Side-chain replacements in a minibinder against a Streptomyces zinc finger protein

The target was a small CPxCG-related zinc finger protein from Streptomyces, possibly represented by a single domain. Its binding site comprised a helical face, neighbouring strands and several loops. The binder was a 94-residue minibinder with four helices.

Target sequence: MRLPDEPVTGPRQKWVTGQCWRCDGTGLQVLWLGPALSEVHGYAPLYACEPCTRRLEELISAYNARRDIT

Starting binder sequence: SNSPRSMAADLIKKLEAYAALSDDKEALKTGVRAGASVFKAIAEKVKKDDPELARILSLLGGGSELFAKKQDDNEALLQAIDSHLFIANIFARN

Computed backbone of the complex, before any changes:
Amino acid sequence: MRLPDEPVTGPRQKWVTGQCWRCDGTGLQVLWLGPALSEVHGYAPLYACEPCTRRLEELISAYNARRDIT
Amino acid sequence: SNSPRSMAADLIKKLEAYAALSDDKEALKTGVRAGASVFKAIAEKVKKDDPELARILSLLGGGSELFAKKQDDNEALLQAIDSHLFIANIFARN
Repeated sequence: MRLPDEPVTGPRQKWVTGQCWRCDGTGLQVLWLGPALSEVHGYAPLYACEPCTRRLEELISAYNARRDIT
Repeated sequence: SNSPRSMAADLIKKLEAYAALSDDKEALKTGVRAGASVFKAIAEKVKKDDPELARILSLLGGGSELFAKKQDDNEALLQAIDSHLFIANIFARN
């Protein structure tokens, strides 16, 4: 299977080869989470590998749990 | 006031409706802007408890707002809507 270029016109969500925003790993299968405006680099795509999408879910779940306590 | 969970649930309904108008560039841009606005609002609600989560959402809000202004490709706009749905579903499910 050929590695795709960063898709702009393909299927709506695709795992592509890239660098994860959280773990900084390169050559990983990542999902585009959307465009981000970074103070350091300006506009950039936000990509996450599958484990880091799970960590995002954990962050959100922890927030909800803390709010339910407080 | 609305929790991030309920704000995300409302956003999902809107984004599904806008994505169904897939040939209407202005509707798709409106959907991306709605996602940007909701992510900024959630960022403000969570920032005292989780500054890292708030920063990620704020960056996505700002980037998505700019993306909606400059992107004219309907497929790219739909991809941004799908990314917003992915994140919103995480909020709505947890």

All structures, and all judgements of whether binding rose, fell or held, were computed rather than measured. Each variant was built from and compared with the reference, the best design up to that point. Residues belong to the binder unless marked as the target's.

E75→S replaced a helix 4 glutamate that had no stable contact with the target. It was judged neutral for predicted binding and was not retained. Serine made no stable contact either, suggesting that this charge contributed little.

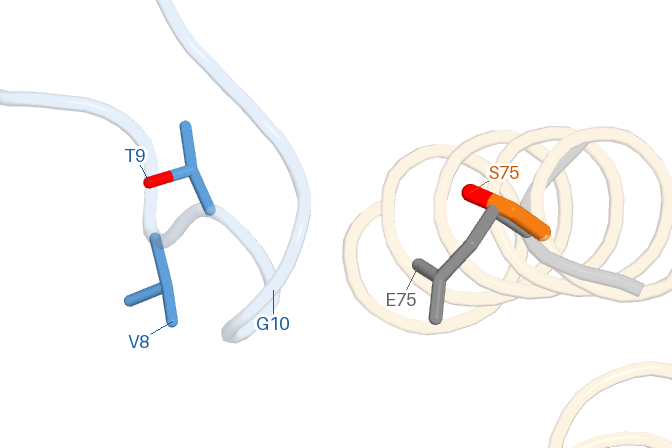
E75→S with target V8, T9 and G10; close-ups show the old side chain in gray, the new one in orange and target residues in blue. Throughout, dashed lines are the polar contacts of just the one model drawn; the discussion ignores those that don't recur across predictions.

E52→I replaced a helix 3 glutamate that formed a salt bridge with target R22. The variant was predicted to associate far less readily than the reference. No reliable pose emerged, probably because isoleucine offered the arginine no countercharge.

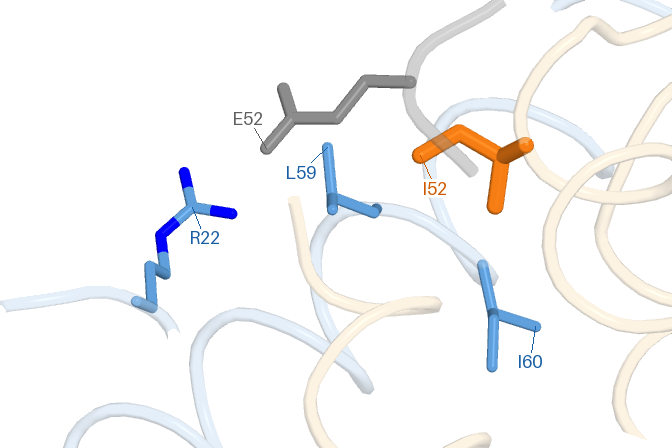
E52→I overlaid on the reference pose, with target R22, L59 and I60.

L53→K altered the next residue, a leucine lying against target I60. In the modelled complex, binding was far less favorable. The binder could not be placed with confidence, consistent with the cost of burying a charge against a hydrocarbon side chain.

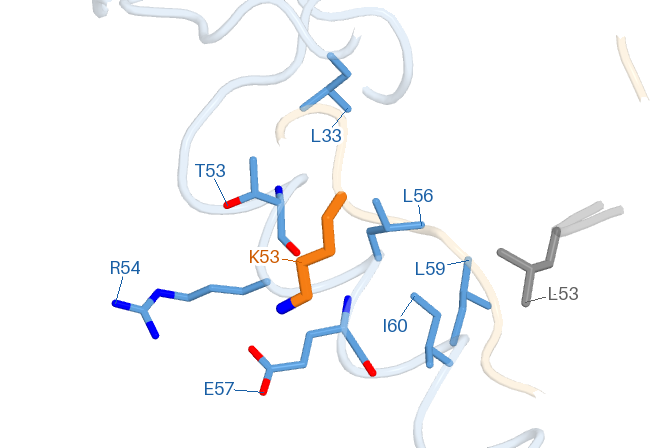
L53→K overlaid on the reference pose, with target L56, L59 and I60.

L53→M changed the same leucine beside target I60. It left predicted affinity about the same, and the reference stood. Methionine preserved the contact, so the position appeared to need hydrophobic character more than leucine's exact shape.

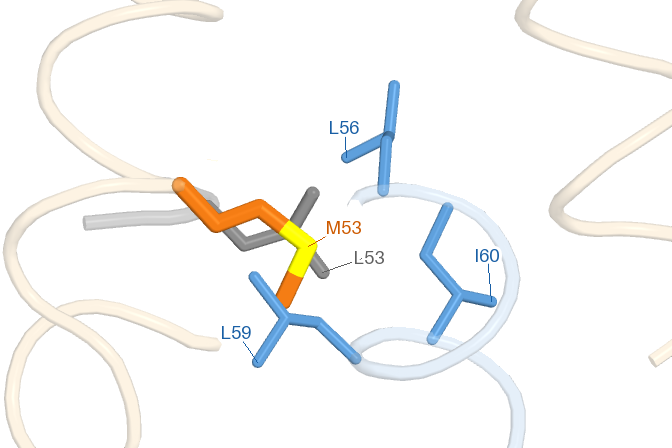
L53→M with target L56, L59 and I60.

F86→Y added a hydroxyl to a helix 4 ring that touched target L31, L33 and T53. The variant was predicted to bind more tightly and became the reference. Tyrosine kept both leucine contacts and met target P7 instead of T53. It may have suited a hydrophobic patch with a polar rim, although the exchange of contacts alone did not explain the gain.

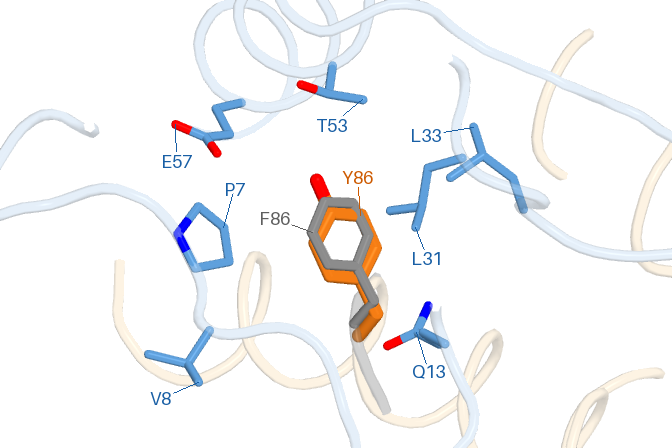
F86→Y with target P7, L31, L33, T53 and E57.

Q79→M replaced a helix 4 glutamine resting on target W32. It proved highly detrimental to predicted binding and gave no dependable pose. Methionine usually sits well against aromatic rings, so the original contact did not account for the loss.

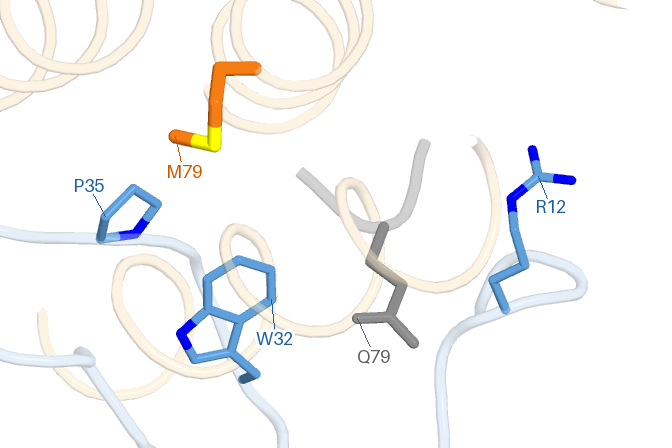
Q79→M overlaid on the reference pose, with target R12, W32 and P35.

G63→M added a side chain where helix 3 only grazed target P35, A36, L37 and Y43. Predicted association was much poorer than for the reference, and the binder's placement was uncertain. Glycine probably allowed a close approach to this strand that methionine obstructed.

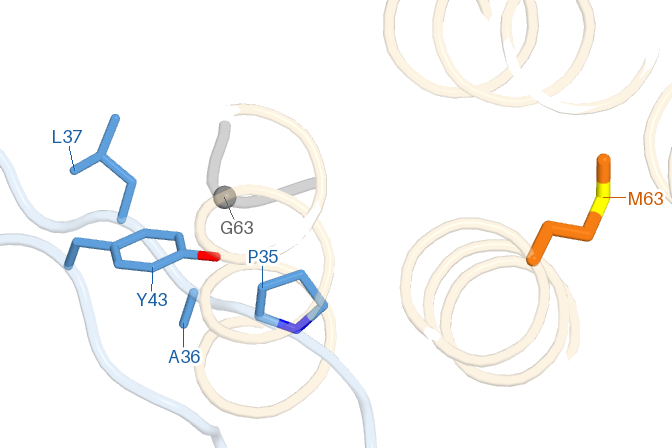
G63→M overlaid on the reference pose, with target P35, A36, L37 and Y43.

D49→Y + L60→W replaced a helix 2 aspartate against target Y63 and a helix 3 leucine against target G34 and L46. The modelled complex was less favorable than the reference. Y49 still met target Y63, while W60 touched target L33, L46 and L56 and hydrogen-bonded to the L33 backbone. However, F67 and S83 both lost their contacts with target W32. The added bulk may have displaced the binder, but neither replacement was tested alone.

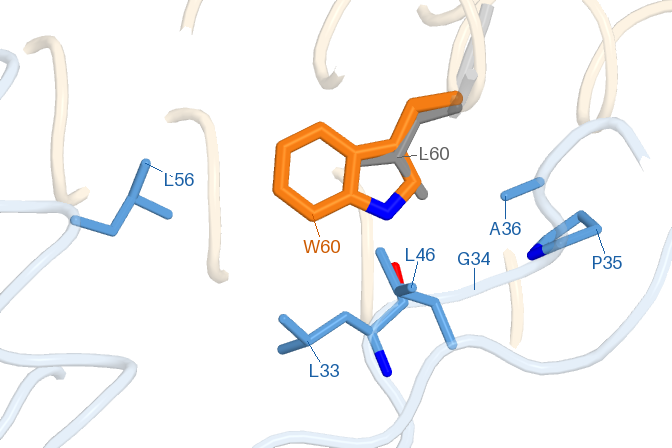
L60→W with target L33, G34, L46 and L56.

L78→P replaced a helix 4 leucine lying against target R12. Predicted affinity was essentially unchanged, and the replacement was not kept. Proline maintained the contact and was perhaps tolerated because it lay early in the helix, where it disrupts less backbone hydrogen bonding.

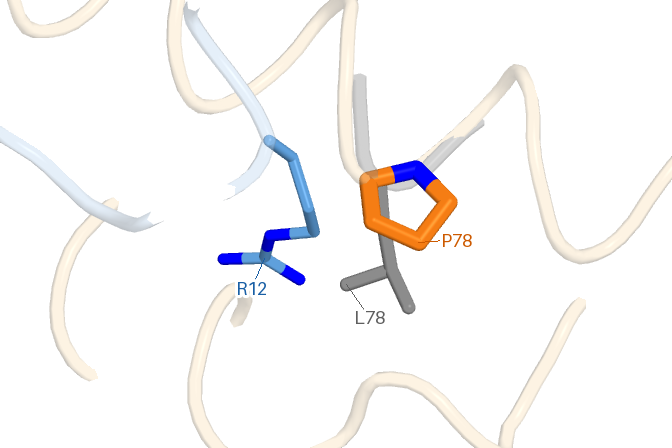
L78→P with target R12.

A80→N + N94→S changed a helix 4 alanine touching target W32 and the terminal asparagine, which hydrogen-bonded to target S61. The pair tightened predicted binding, and both entered the reference. N80 reached target P35 as well as W32, while S94 stayed against target S61 and hydrogen-bonded to target N64 through both backbone and side chain. S83 shifted its hydrogen bond from the backbone of target W32 to that of L33, and I56 and L60 gained packing. The binder seemed better seated, though neither replacement could be credited individually.

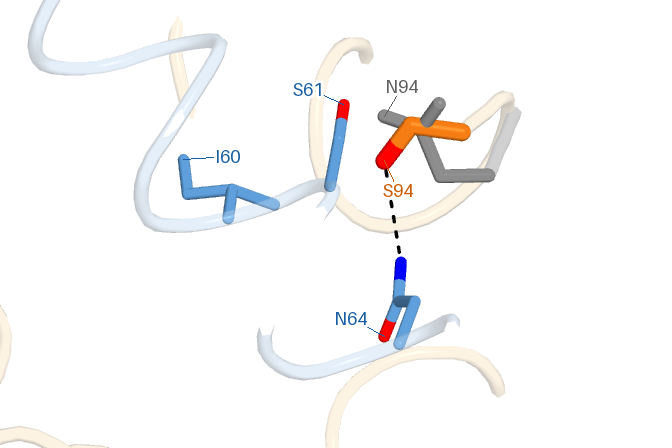
N94→S with target I60, S61 and N64.

P4→I replaced a helix 1 proline resting on target Y63. It was judged unfavorable for predicted binding. Isoleucine touched target I60 as well as Y63, but F91 and S94 each lost a hydrogen bond to target N64. The compact, rigid proline may have helped keep the binder's two ends in position.

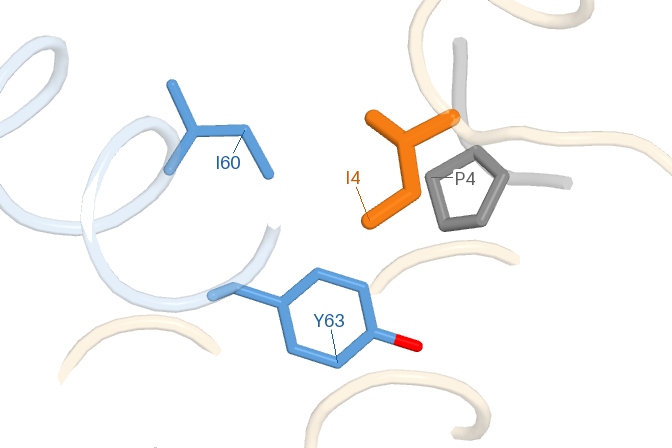
P4→I with target I60 and Y63.

P4→L + V46→M changed two residues touching target Y63, from helices 1 and 2. The variant was predicted to associate less readily than the reference. Both new side chains still met that tyrosine, and R93 gained a salt bridge with target E57, but E52 lost one with target R55 and I56 lost contact with target L56. The result agreed with a preference for proline at position 4, although M46 may have contributed.

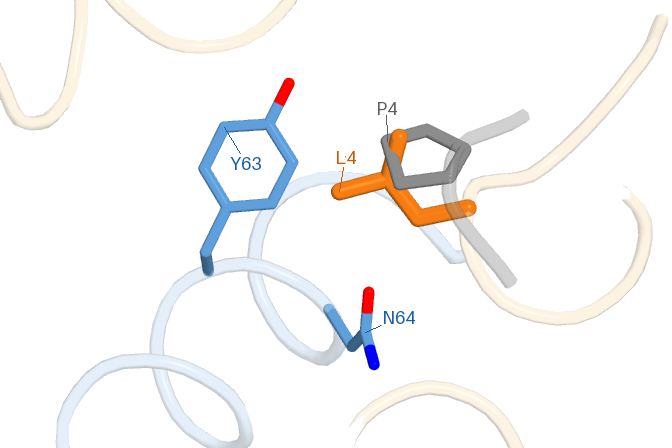
P4→L with target Y63 and N64.

I87→L + S94→Y replaced a helix 4 isoleucine against target L56 and the serine bonded to target N64. Modelled binding was less favorable. L87 only brushed target L33 and L56, while Y94 lay against target E57 and S61 without the bonds to N64. The salt bridge from E52 to target R55 also disappeared. Looser packing, lost hydrogen bonds or both could have been responsible.

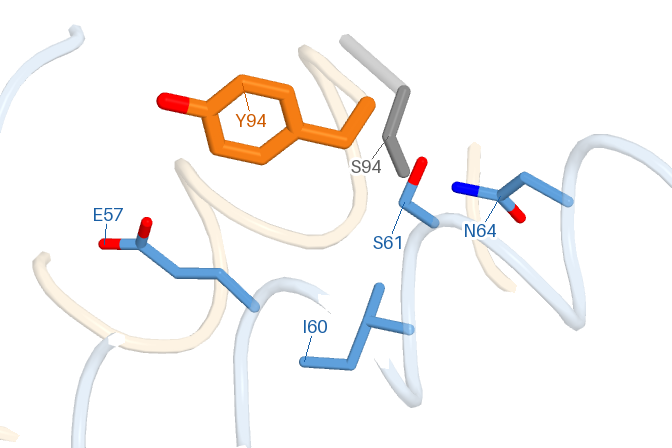
S94→Y with target E57, I60, S61 and N64.

I56→F enlarged a helix 3 residue that contacted target W21 and L56. It lowered predicted affinity. The ring additionally reached target L33 and L46, but L60 lost those same partners and E52 lost its salt bridge with target R55. Phenylalanine apparently crowded out a neighbour on a surface that was already occupied.

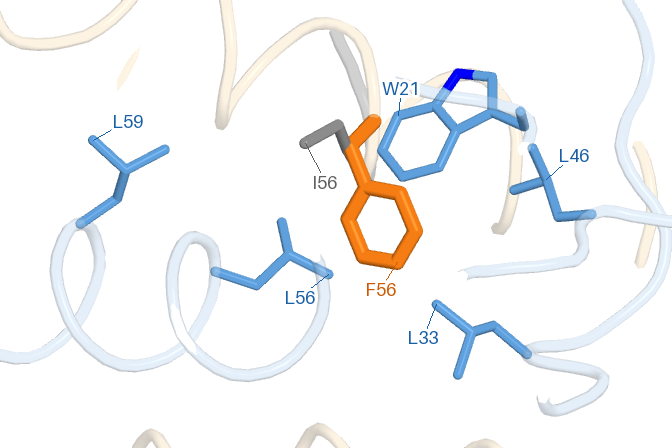
I56→F with target W21, L33, L46 and L56.

S64→K + S83→E replaced two serines, one in helix 3 skimming target P35 and one in helix 4 bonded to the backbone of target L33. Predicted binding was far looser than for the reference. K64 took over the bond to that backbone and E83 hydrogen-bonded to target Q13, but N80 lost contact with target W32 and P35. Two long, charged side chains probably fitted poorly against this largely nonpolar strand, though their separate effects were unknown.

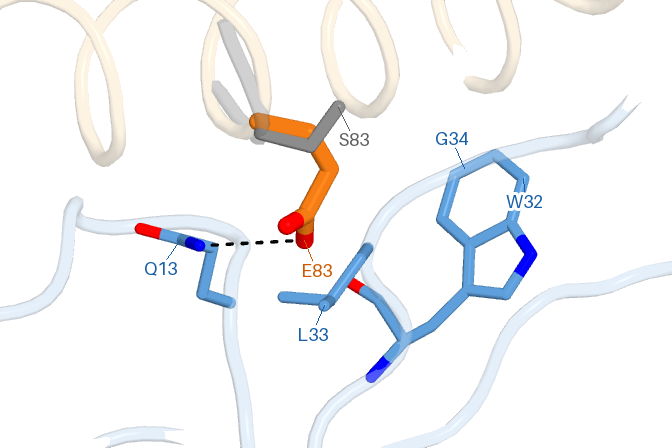
S83→E with target Q13, W32, L33 and G34.

Y86→F + S94→N restored two starting residues. In the current reference, Y86 touched target T9, Q13, L31 and L33 and hydrogen-bonded to target E57, while S94 bonded to target N64. The pair was judged detrimental to predicted binding. F86 packed more widely but could not bond to target E57, and N94 bonded to target E57 and S61 instead of N64. This was consistent with the earlier advantage of tyrosine, without isolating position 94.

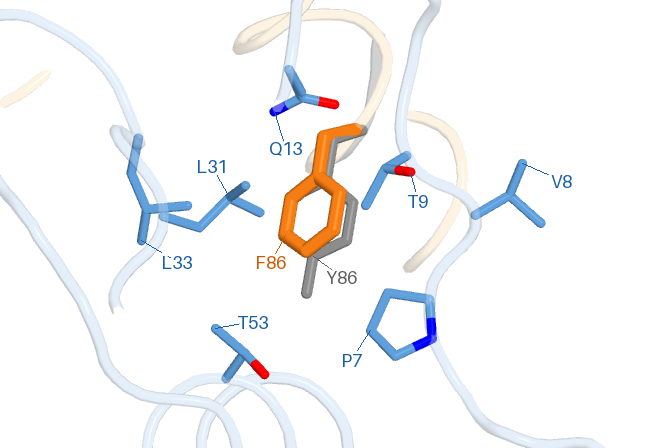
Y86→F with target V8, T9, Q13, L31, L33 and T53.

S3→E replaced a helix 1 serine with no stable target contact. The variant was predicted to associate more readily and became the reference. E3 made no stable contact itself, but N2 gained a hydrogen bond to target N64 and packing against target R67. The effect was probably indirect, since glutamate can stabilize the start of a helix and may have positioned its neighbour.

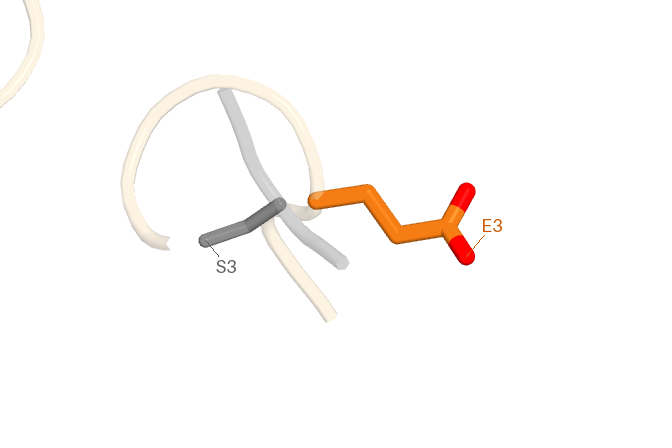
S3→E, with no target residue close enough to be drawn.

The best design overall carried S3→E + A80→N + F86→Y + N94→S. Its predicted binding was far better than that of the starting design, and its interface was modelled with confidence.

Final binder sequence: SNEPRSMAADLIKKLEAYAALSDDKEALKTGVRAGASVFKAIAEKVKKDDPELARILSLLGGGSELFAKKQDDNEALLQNIDSHLYIANIFARS

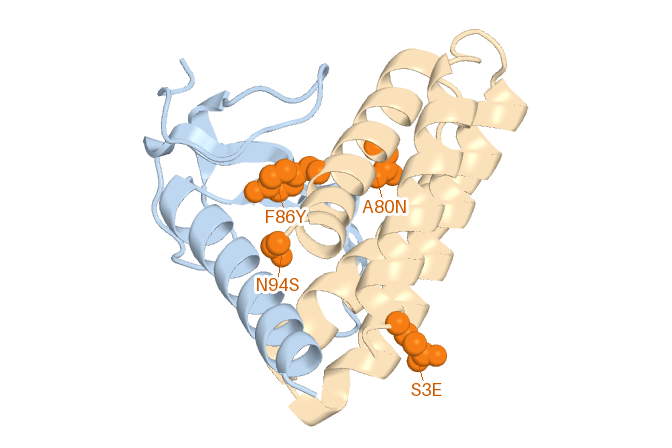
The final complex, with the target in pale blue, the binder in pale orange and side chains differing from the start as orange spheres.

The predictions favored a hydrophobic centre of moderately sized side chains: leucine or methionine at 53 against target I60, I56 against target W21 and L56, and L60 against target L33 and L46. Along the target strands they favored glycine at 63, glutamine at 79 beside target W32, and tyrosine at 86, which combined packing with a hydrogen bond to target E57. At the edges they favored E52 facing target R22 and R55, P4 against target Y63, and glutamate at 3. N80 and S94 were supported as a pair, while positions 75 and 78 each tolerated the replacement tried. The predictions argued against burying charge at 53, removing it at 52, adding bulk at 56 or 63, and replacing the serines at 64 and 83 together with long charged residues. Extra contacts often failed to improve predicted binding when they came at the expense of existing ones.